Designing a minibinder against D-alanyl-D-alanine dipeptidase

The target is D-alanyl-D-alanine dipeptidase from Actinomycetes.

Target sequence: MPKILLISDERVAAIPVRDCGELLCDLRDIPALRAAVADVHVRTGVADRLVAAQTLLPRGVRLLVVAGYRSPAEQERLFAEHSVRLTTDHPEWTVDQVRTAASRHIAPPELAPHVAGAAVTLTLCTDDGAELPMGTAVDADLVANARALVTASTIISPEERANRSVLSGAMGAVELVNYPTLWWHWSYGDRYWAHVTGRPSARYGPVPPPGER

Starting binder sequence: SEESLQEFLEFVEELMEERLENIEEQFEEFEEEFEDEDDEDDAEDLEDNRDLYEYYRSANEPAMSHLEDRFKSVDDEELEYALNRFMRRRDR

Predicted complex (target, then binder):
Amino acid sequence: MPKILLISDERVAAIPVRDCGELLCDLRDIPALRAAVADVHVRTGVADRLVAAQTLLPRGVRLLVVAGYRSPAEQERLFAEHSVRLTTDHPEWTVDQVRTAASRHIAPPELAPHVAGAAVTLTLCTDDGAELPMGTAVDADLVANARALVTASTIISPEERANRSVLSGAMGAVELVNYPTLWWHWSYGDRYWAHVTGRPSARYGPVPPPGER
Amino acid sequence: SEESLQEFLEFVEELMEERLENIEEQFEEFEEEFEDEDDEDDAEDLEDNRDLYEYYRSANEPAMSHLEDRFKSVDDEELEYALNRFMRRRDR
Repeated sequence: MPKILLISDERVAAIPVRDCGELLCDLRDIPALRAAVADVHVRTGVADRLVAAQTLLPRGVRLLVVAGYRSPAEQERLFAEHSVRLTTDHPEWTVDQVRTAASRHIAPPELAPHVAGAAVTLTLCTDDGAELPMGTAVDADLVANARALVTASTIISPEERANRSVLSGAMGAVELVNYPTLWWHWSYGDRYWAHVTGRPSARYGPVPPPGER
Repeated sequence: SEESLQEFLEFVEELMEERLENIEEQFEEFEEEFEDEDDEDDAEDLEDNRDLYEYYRSANEPAMSHLEDRFKSVDDEELEYALNRFMRRRDR
């Protein structure tokens, strides 16, 4: 398994947040973007970048957004479920070892870019909605597929690598960064983004769900 | 306009170069962290991280090619509008 700088690394986690105050916007209000589910929200700056990225894709290819903002409660549930599975497989691991290992794929809520409205889970599809082959499905089992989920995986086909490169080029051009353990995870403005891009602070931190105060 | 598209291409080139430099720095820091350990697991981890570094380094070239091909159509008003909006709103 590649050893990659993780969201849970203290160099990332220690980056201060200077939240710019951008609201979560609903992708249903953005006709240029296609979402796989009805209830996808992201920060305004993320939405703007996705619209620009869409125009950079080859003709006939579209972004398909599968997930955006996750509430702290939803993220905690996902993190806990993944952690239980890792603990089952590695009963000798400490809580900290499980936390670090889990964060390769599911970060705890206080660290998760999805809770900041900064991250998207996305793939590519045709104009007709058929998903392009990317090596795994977006919701593939994280443990069984860990090697194929790595963005730079060498065990996927040349076509699948080419499709990942199309996604990576468009996302990179609009200032999003990839979490290298997950080909589908891209973010802008969170702590991981700040570290990778050499910024002194994150623009986005954790926020409550839309409509909750 | 041709001027707006050229500005965006220059921005993307600078951004890709900056990101490659940051990835190289991360790799050097990782390598230093593990060079003092004589462990076959650490050697494998370093090789796997070289594969990741090389992927990102090589992805910039196809990304620039895709962007250049897209920009050959100077009459694409949707593309120009979206890119001008992005360039004006970045860093807000």

All structures and binding effects described here are predicted by a model, and none is an experimental finding.

What happens when the starting binder receives N22F, A63F and R89F? Predicted affinity is higher. F22 trades a hydrogen bond to the backbone of target V196 for packing against V196, T197 and G198. Where alanine only grazed target G169, F63 reaches L56, G169 and A170. F89 gives up a salt bridge to target D48 but lies against D48, R49, A52 and V174. The rings plausibly bury more nonpolar surface, though the binder also shifts and no single mutation can be credited. This variant becomes the template, the best design so far, on which further mutations are made.

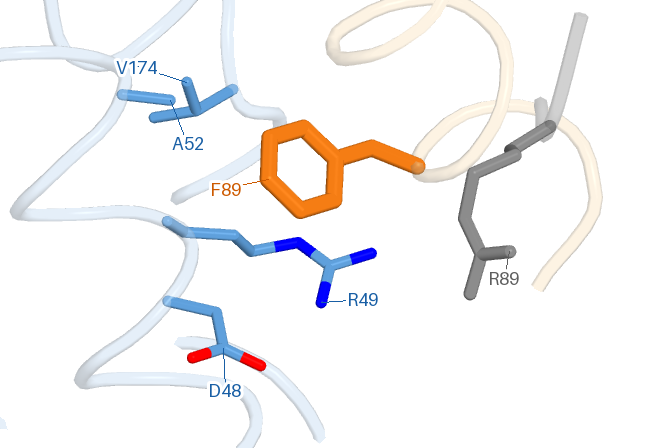
R89F beside target D48, R49, A52 and V174, with the old binder laid onto the new pose, the old side chain gray, the new one orange and target residues blue. In every panel, a dashed line is a polar contact in that particular model; the description keeps to bonds found in a majority of the models.

How does Y56W affect the template? It scores about level with it. The tyrosine only brushed target N178, whereas the larger tryptophan rests against target S168 and W186. The added contact brings no clear benefit, and Y56 stays.

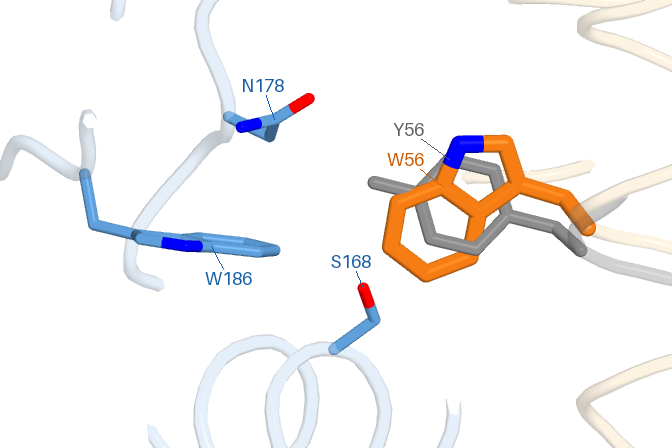
Y56W with target S168, N178 and W186.

What do F8R, L15F and F30M do together? Predicted affinity is much lower, and the model cannot place the binder reliably. In the template, F8 skims target L56, L15 sits against target A173 and F30 against target K3. A charge near leucine or extra bulk near alanine could be responsible, but the effects cannot be separated.

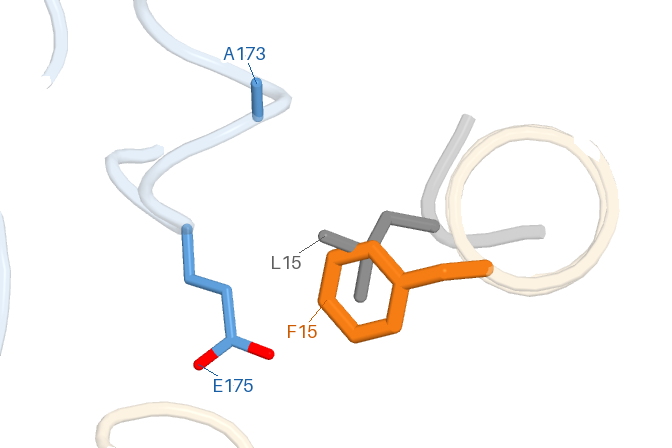
L15F near target A173 and E175, with the variant laid onto the earlier design's pose.

How does a variant with E47S, F71H and R90H fare? It scores far below the template, with no dependable binding arrangement. Binder E47 had no stable contact and R90 only grazed target E175, while F71 lay against target L56. A more polar ring beside that leucine is a reasonable suspect, though an unproven one.

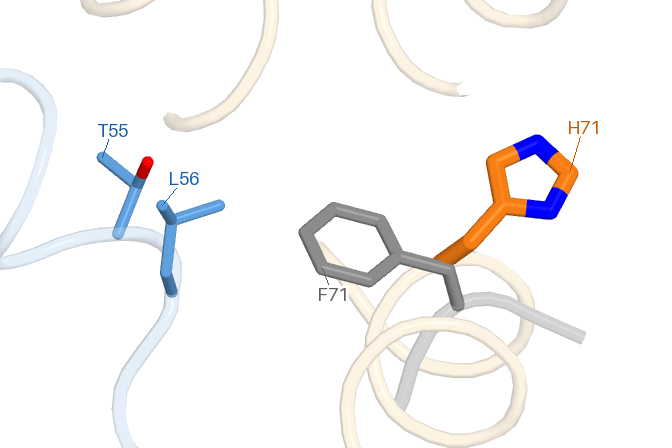
F71H with target T55 and L56.

What follows from D48E, L52K and H66D? Predicted affinity is far lower, and the binder's position becomes uncertain. Binder D48 formed a salt bridge with target K3, which glutamate could in principle keep. Binder L52 rested on target P180, and H66 touched target P58 while hydrogen bonding to the backbone of L56. Charged side chains may be poor partners for these prolines.

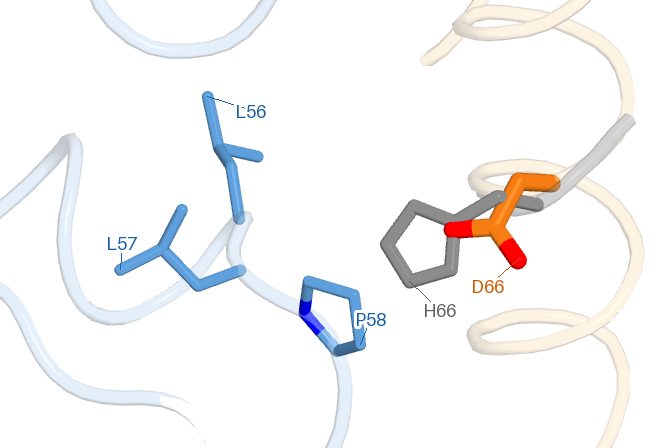
H66D with target L56, L57 and P58.

What is the effect of F71T alone? The variant scores below the template. Phenylalanine covered target L56, but the small, polar threonine makes no lasting contact. The binder shifts, and although F8 now meets L56, binder R85 and F89 both leave target A52. This suggests that a sizeable nonpolar residue at position 71 helps seat the binder.

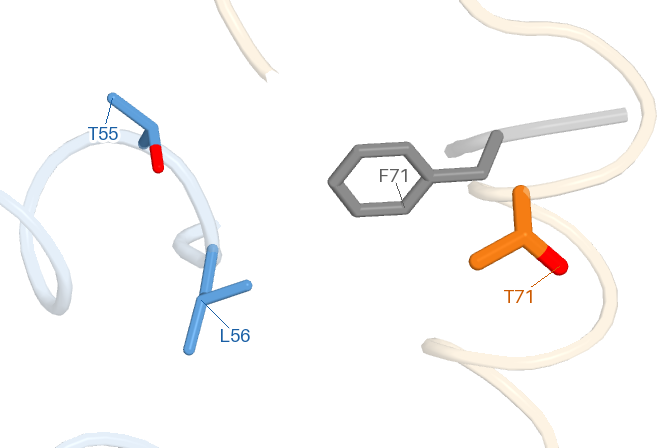
F71T with target T55 and L56.

How do L15Y, F63N and F71I compare with the template? They score well below it, and no convincing complex emerges. L15 was against target A173, F63 against L56, G169 and A170, and F71 against L56. Changing all three probably disrupts one continuous nonpolar patch, with each mutation's share unknown.

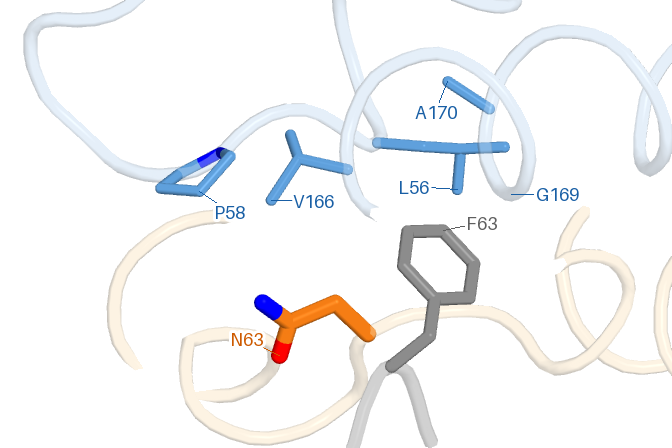
F63N with target L56, P58, V166, G169 and A170.

What comes of F8Y, D45E, E47D and R70T? Predicted affinity is much lower, with no trustworthy placement on the target. F8 made only glancing contact with target L56, binder D45 and E47 had no consistent partners, and R70 sat near the like charge of target R59. These contacts do not explain so large a loss.

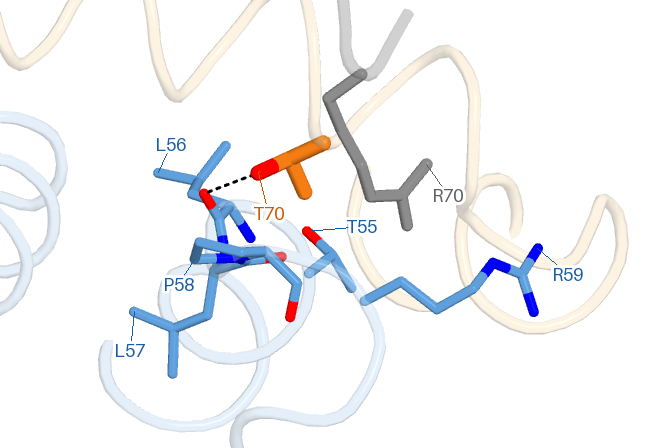
R70T with target T55, L56, L57, P58 and R59.

What does R19Q do by itself? Predicted affinity is much higher. The arginine hydrogen bonded to the backbone of target S168. The shorter, neutral glutamine bonds to the backbone of target L176 and lies against E175. Elsewhere, binder F8 meets target L56, Q26 meets V196 and E33 pairs with R11, while L15 leaves A173 and F22 leaves V196. Glutamine may fit this spot better because it can hydrogen bond without bringing a charge into the interface. Q19 joins the template.

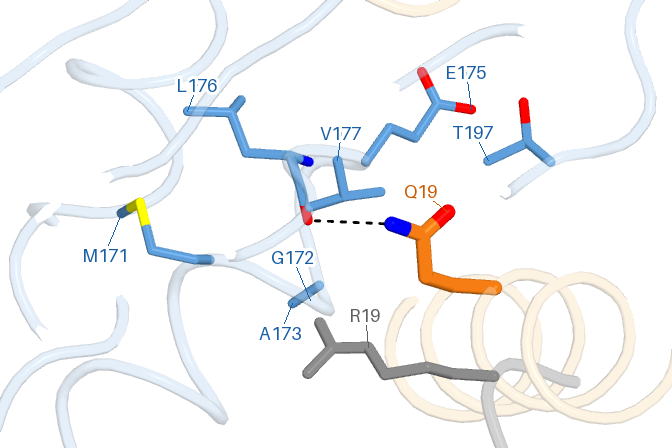
R19Q with target M171, G172, A173, E175, L176, V177 and T197.

How does R92Q, at the binder's C-terminus, perform? It scores below the template. The arginine's salt bridge to target D48 gives way to a hydrogen bond with target R49, and binder R85 also loses its salt bridge to D48. In this arrangement, a neutral hydrogen bond apparently cannot replace the charge pairing.

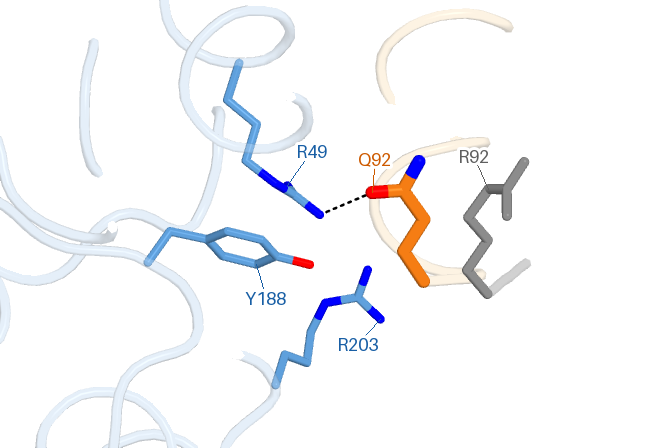
R92Q near target R49, Y188 and R203, with the old binder laid onto the new pose.

What results from combining Q19M, F63L, R70Q and F86L? The variant scores far below the template, and the binder shifts. M19 touches target G172 and V177 but cannot make glutamine's hydrogen bond to L176. Q70 loses arginine's contacts with target L57, P58 and R59 and only brushes T55. L63 and L86 retain just faint contact with target L56 and V174, respectively, where the phenylalanines covered broad patches. Leucine may be too small at these sites, although the other mutations could contribute as much.

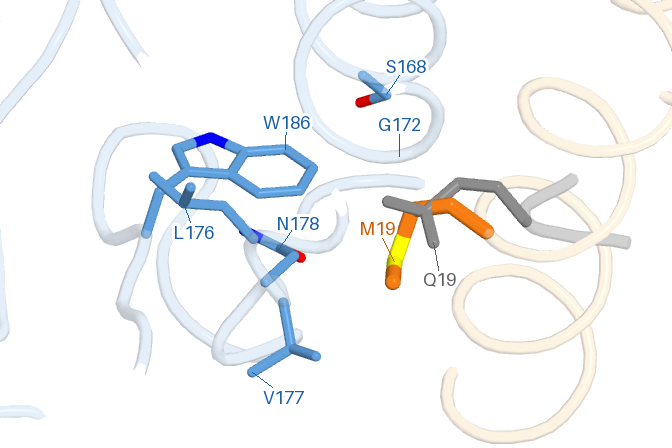
Q19M near target S168, G172, L176, V177, N178 and W186, with the old binder laid onto the new pose.

Where do I23K, F30Y, R70P and R85E leave the design? Predicted affinity is far lower, and the model finds no reliable fit. I23 lay against target V196 and F30 against target L5 and R11, and both become more polar. Proline removes R70's hydrogen bond to the backbone of target L57 and may distort the binder's second helix. E85 puts a negative charge where arginine paired with target D48. Any of these could be costly.

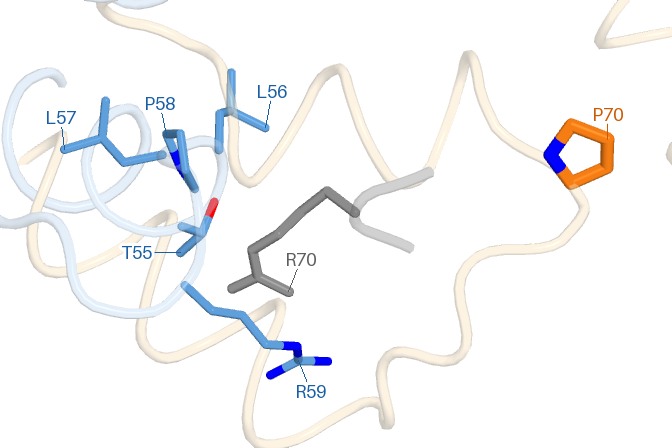
R70P near target T55, L56, L57, P58 and R59, with the variant laid onto the earlier design's pose.

What is the combined effect of F30A, N49A, H66M and F71L? Predicted affinity is about unchanged. A30 loses target L5 and R11, and binder A49 loses the hydrogen bond to the backbone of target K3. M66 keeps target P58 but not the bond to L56, and L71 has no stable contact. The binder shifts, bringing V12 and L15 onto target A173 and F22 onto V196, which may offset the losses. The original contacts evidently are not indispensable, but the template is kept.

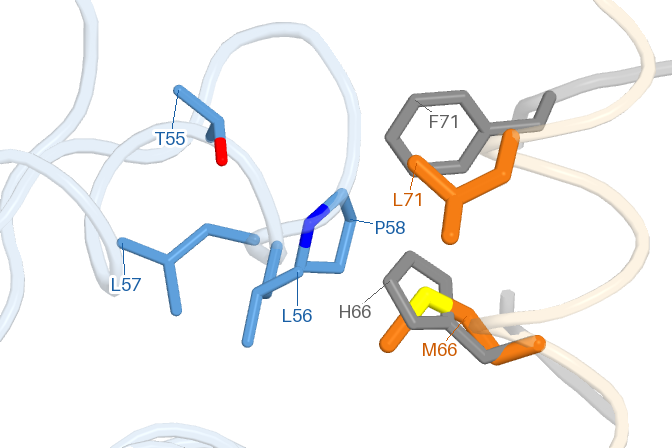
H66M and F71L with target T55, L56, L57 and P58.

How does the binder respond to F8R, F30W, D45S and F86V? It scores below the template. R8 loses target L56, W30 moves from target L5 and R11 to K3, and S45 touches K3 as aspartate did. V86 only skims target A52, L56 and V174, which phenylalanine covered. As with F86L, a smaller side chain accompanies a loss, though neither variant isolates it.

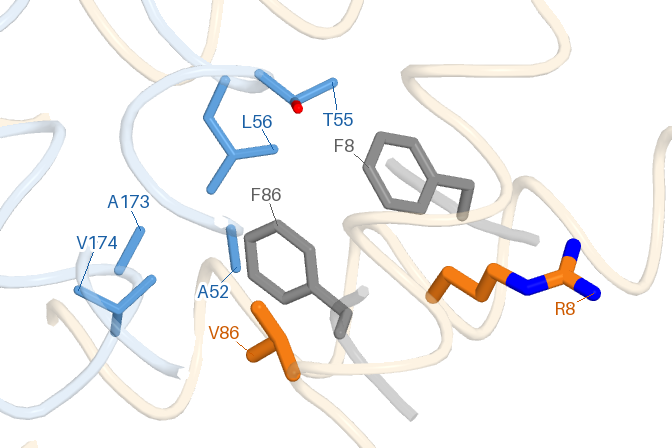
F86V and F8R with target A52, T55, L56, A173 and V174.

What happens with F30A, Y56A and R85K? Predicted affinity is lower. A30 again gives up target L5 and R11, and binder A56 loses the tyrosine's hydrogen bond and packing with target N178. K85 stays against target A52 but loses V51 and the salt bridge to D48. Since F30A was tolerated in another combination, the other two mutations are the likelier causes.

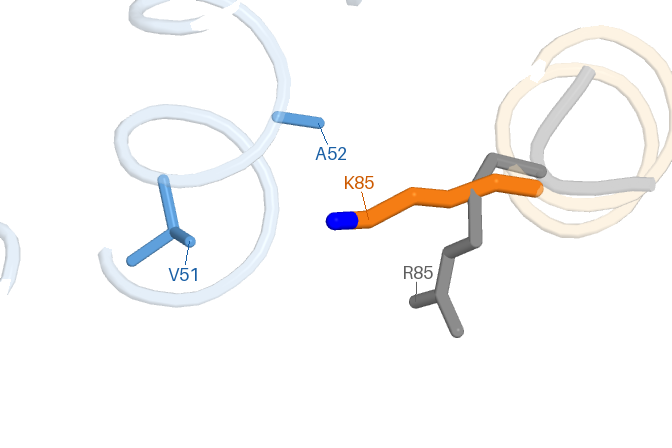
R85K near target V51 and A52, with the old binder laid onto the new pose.

How does a variant carrying Y56F, A59G, F63R and F86Y score? It falls far below the template, with no well-defined complex. Binder F56 lacks the hydroxyl to bond with target N178, while binder A59 had only grazed target S165. R63 brings a charge to target L56, G169 and A170, and Y86 a hydroxyl to A52, L56 and V174. Polar groups on that nonpolar surface are a plausible cause.

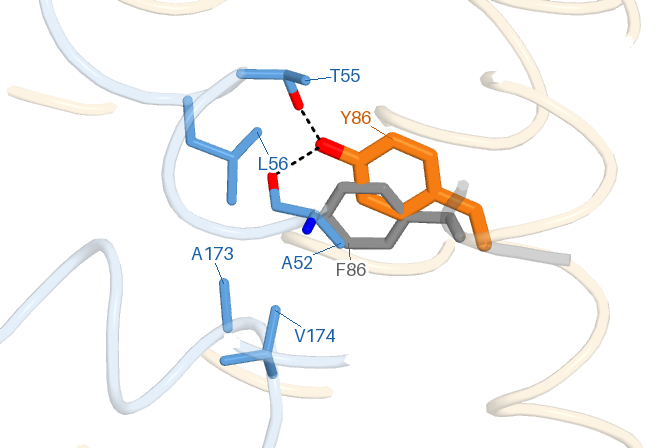
F86Y with target A52, T55, L56, A173 and V174.

What do A59G, R70L, V74F and A82L do as a group? Predicted affinity is higher. L70 gives up arginine's contacts with target L57, P58 and R59 and settles against L56, escaping the like charge of R59. Binder G59 grazes target S165 as alanine did. F74 and L82 make no steady contact, whereas their predecessors brushed target R59 and rested on T55, respectively. The binder shifts, returning L15 to target A173 and F22 to V196, while Q19 no longer lies against E175. R70L offers the clearest chemical explanation, but it is not tested alone, and all four mutations are carried forward.

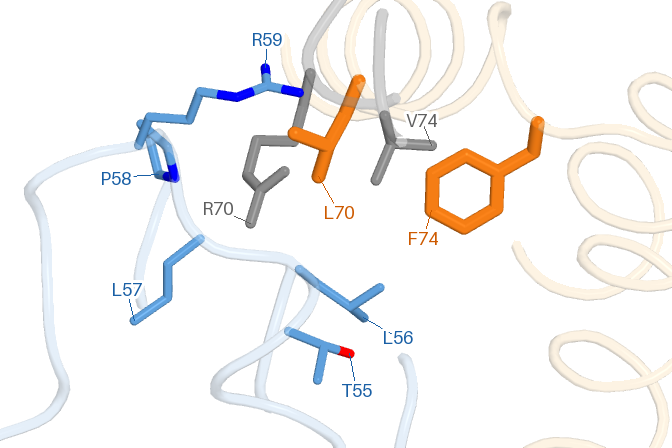
R70L and V74F with target T55, L56, L57, P58 and R59.

This variant is the best overall, with a confidently modelled interface and a predicted affinity much higher than the starting binder's. It carries R19Q, N22F, A59G, A63F, R70L, V74F, A82L and R89F.

Final binder sequence: SEESLQEFLEFVEELMEEQLEFIEEQFEEFEEEFEDEDDEDDAEDLEDNRDLYEYYRSGNEPFMSHLEDLFKSFDDEELEYLLNRFMRFRDR

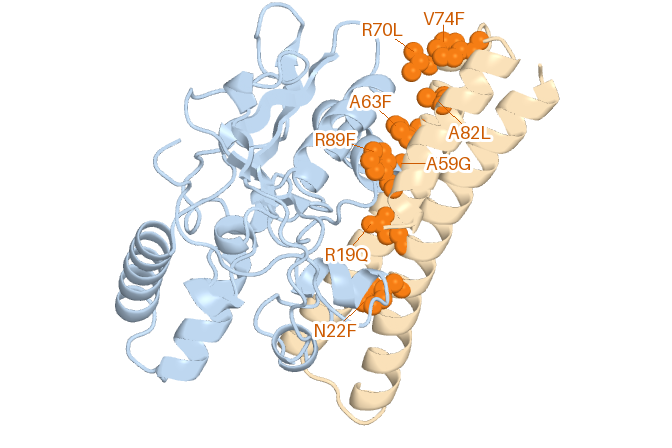
The whole final complex, with the target pale blue, the binder pale orange and side chains that differ from the start as orange spheres.

The predictions favor a binder that covers the nonpolar surface around target A52, L56, G169, A170, A173 and V174. Phenylalanines at binder positions 63, 86 and 89 carry much of this contact, with L67, L70 and F71 gathered around target L56. Binder L15 on target A173, F22 on V196 and L52 on P180 extend the hydrophobic coverage.

Polar side chains are favored at particular sites. Glutamine is preferred to arginine at binder position 19, the clearest gain from a single mutation. In the final model, binder Y55 packs and hydrogen bonds around target R164, S165 and S168, and R90 pairs with target E175. Arginine is preferred to glutamine at position 92, although its salt bridge to target D48 is absent from the final model.

The predictions argue against a small polar residue at binder position 71. Less directly, because the evidence comes from combined mutations, they discourage smaller or more polar side chains at 63 and 86, a negative charge facing target D48, and proline within the second helix. Extra contact alone, as with Y56W, does not ensure higher predicted affinity.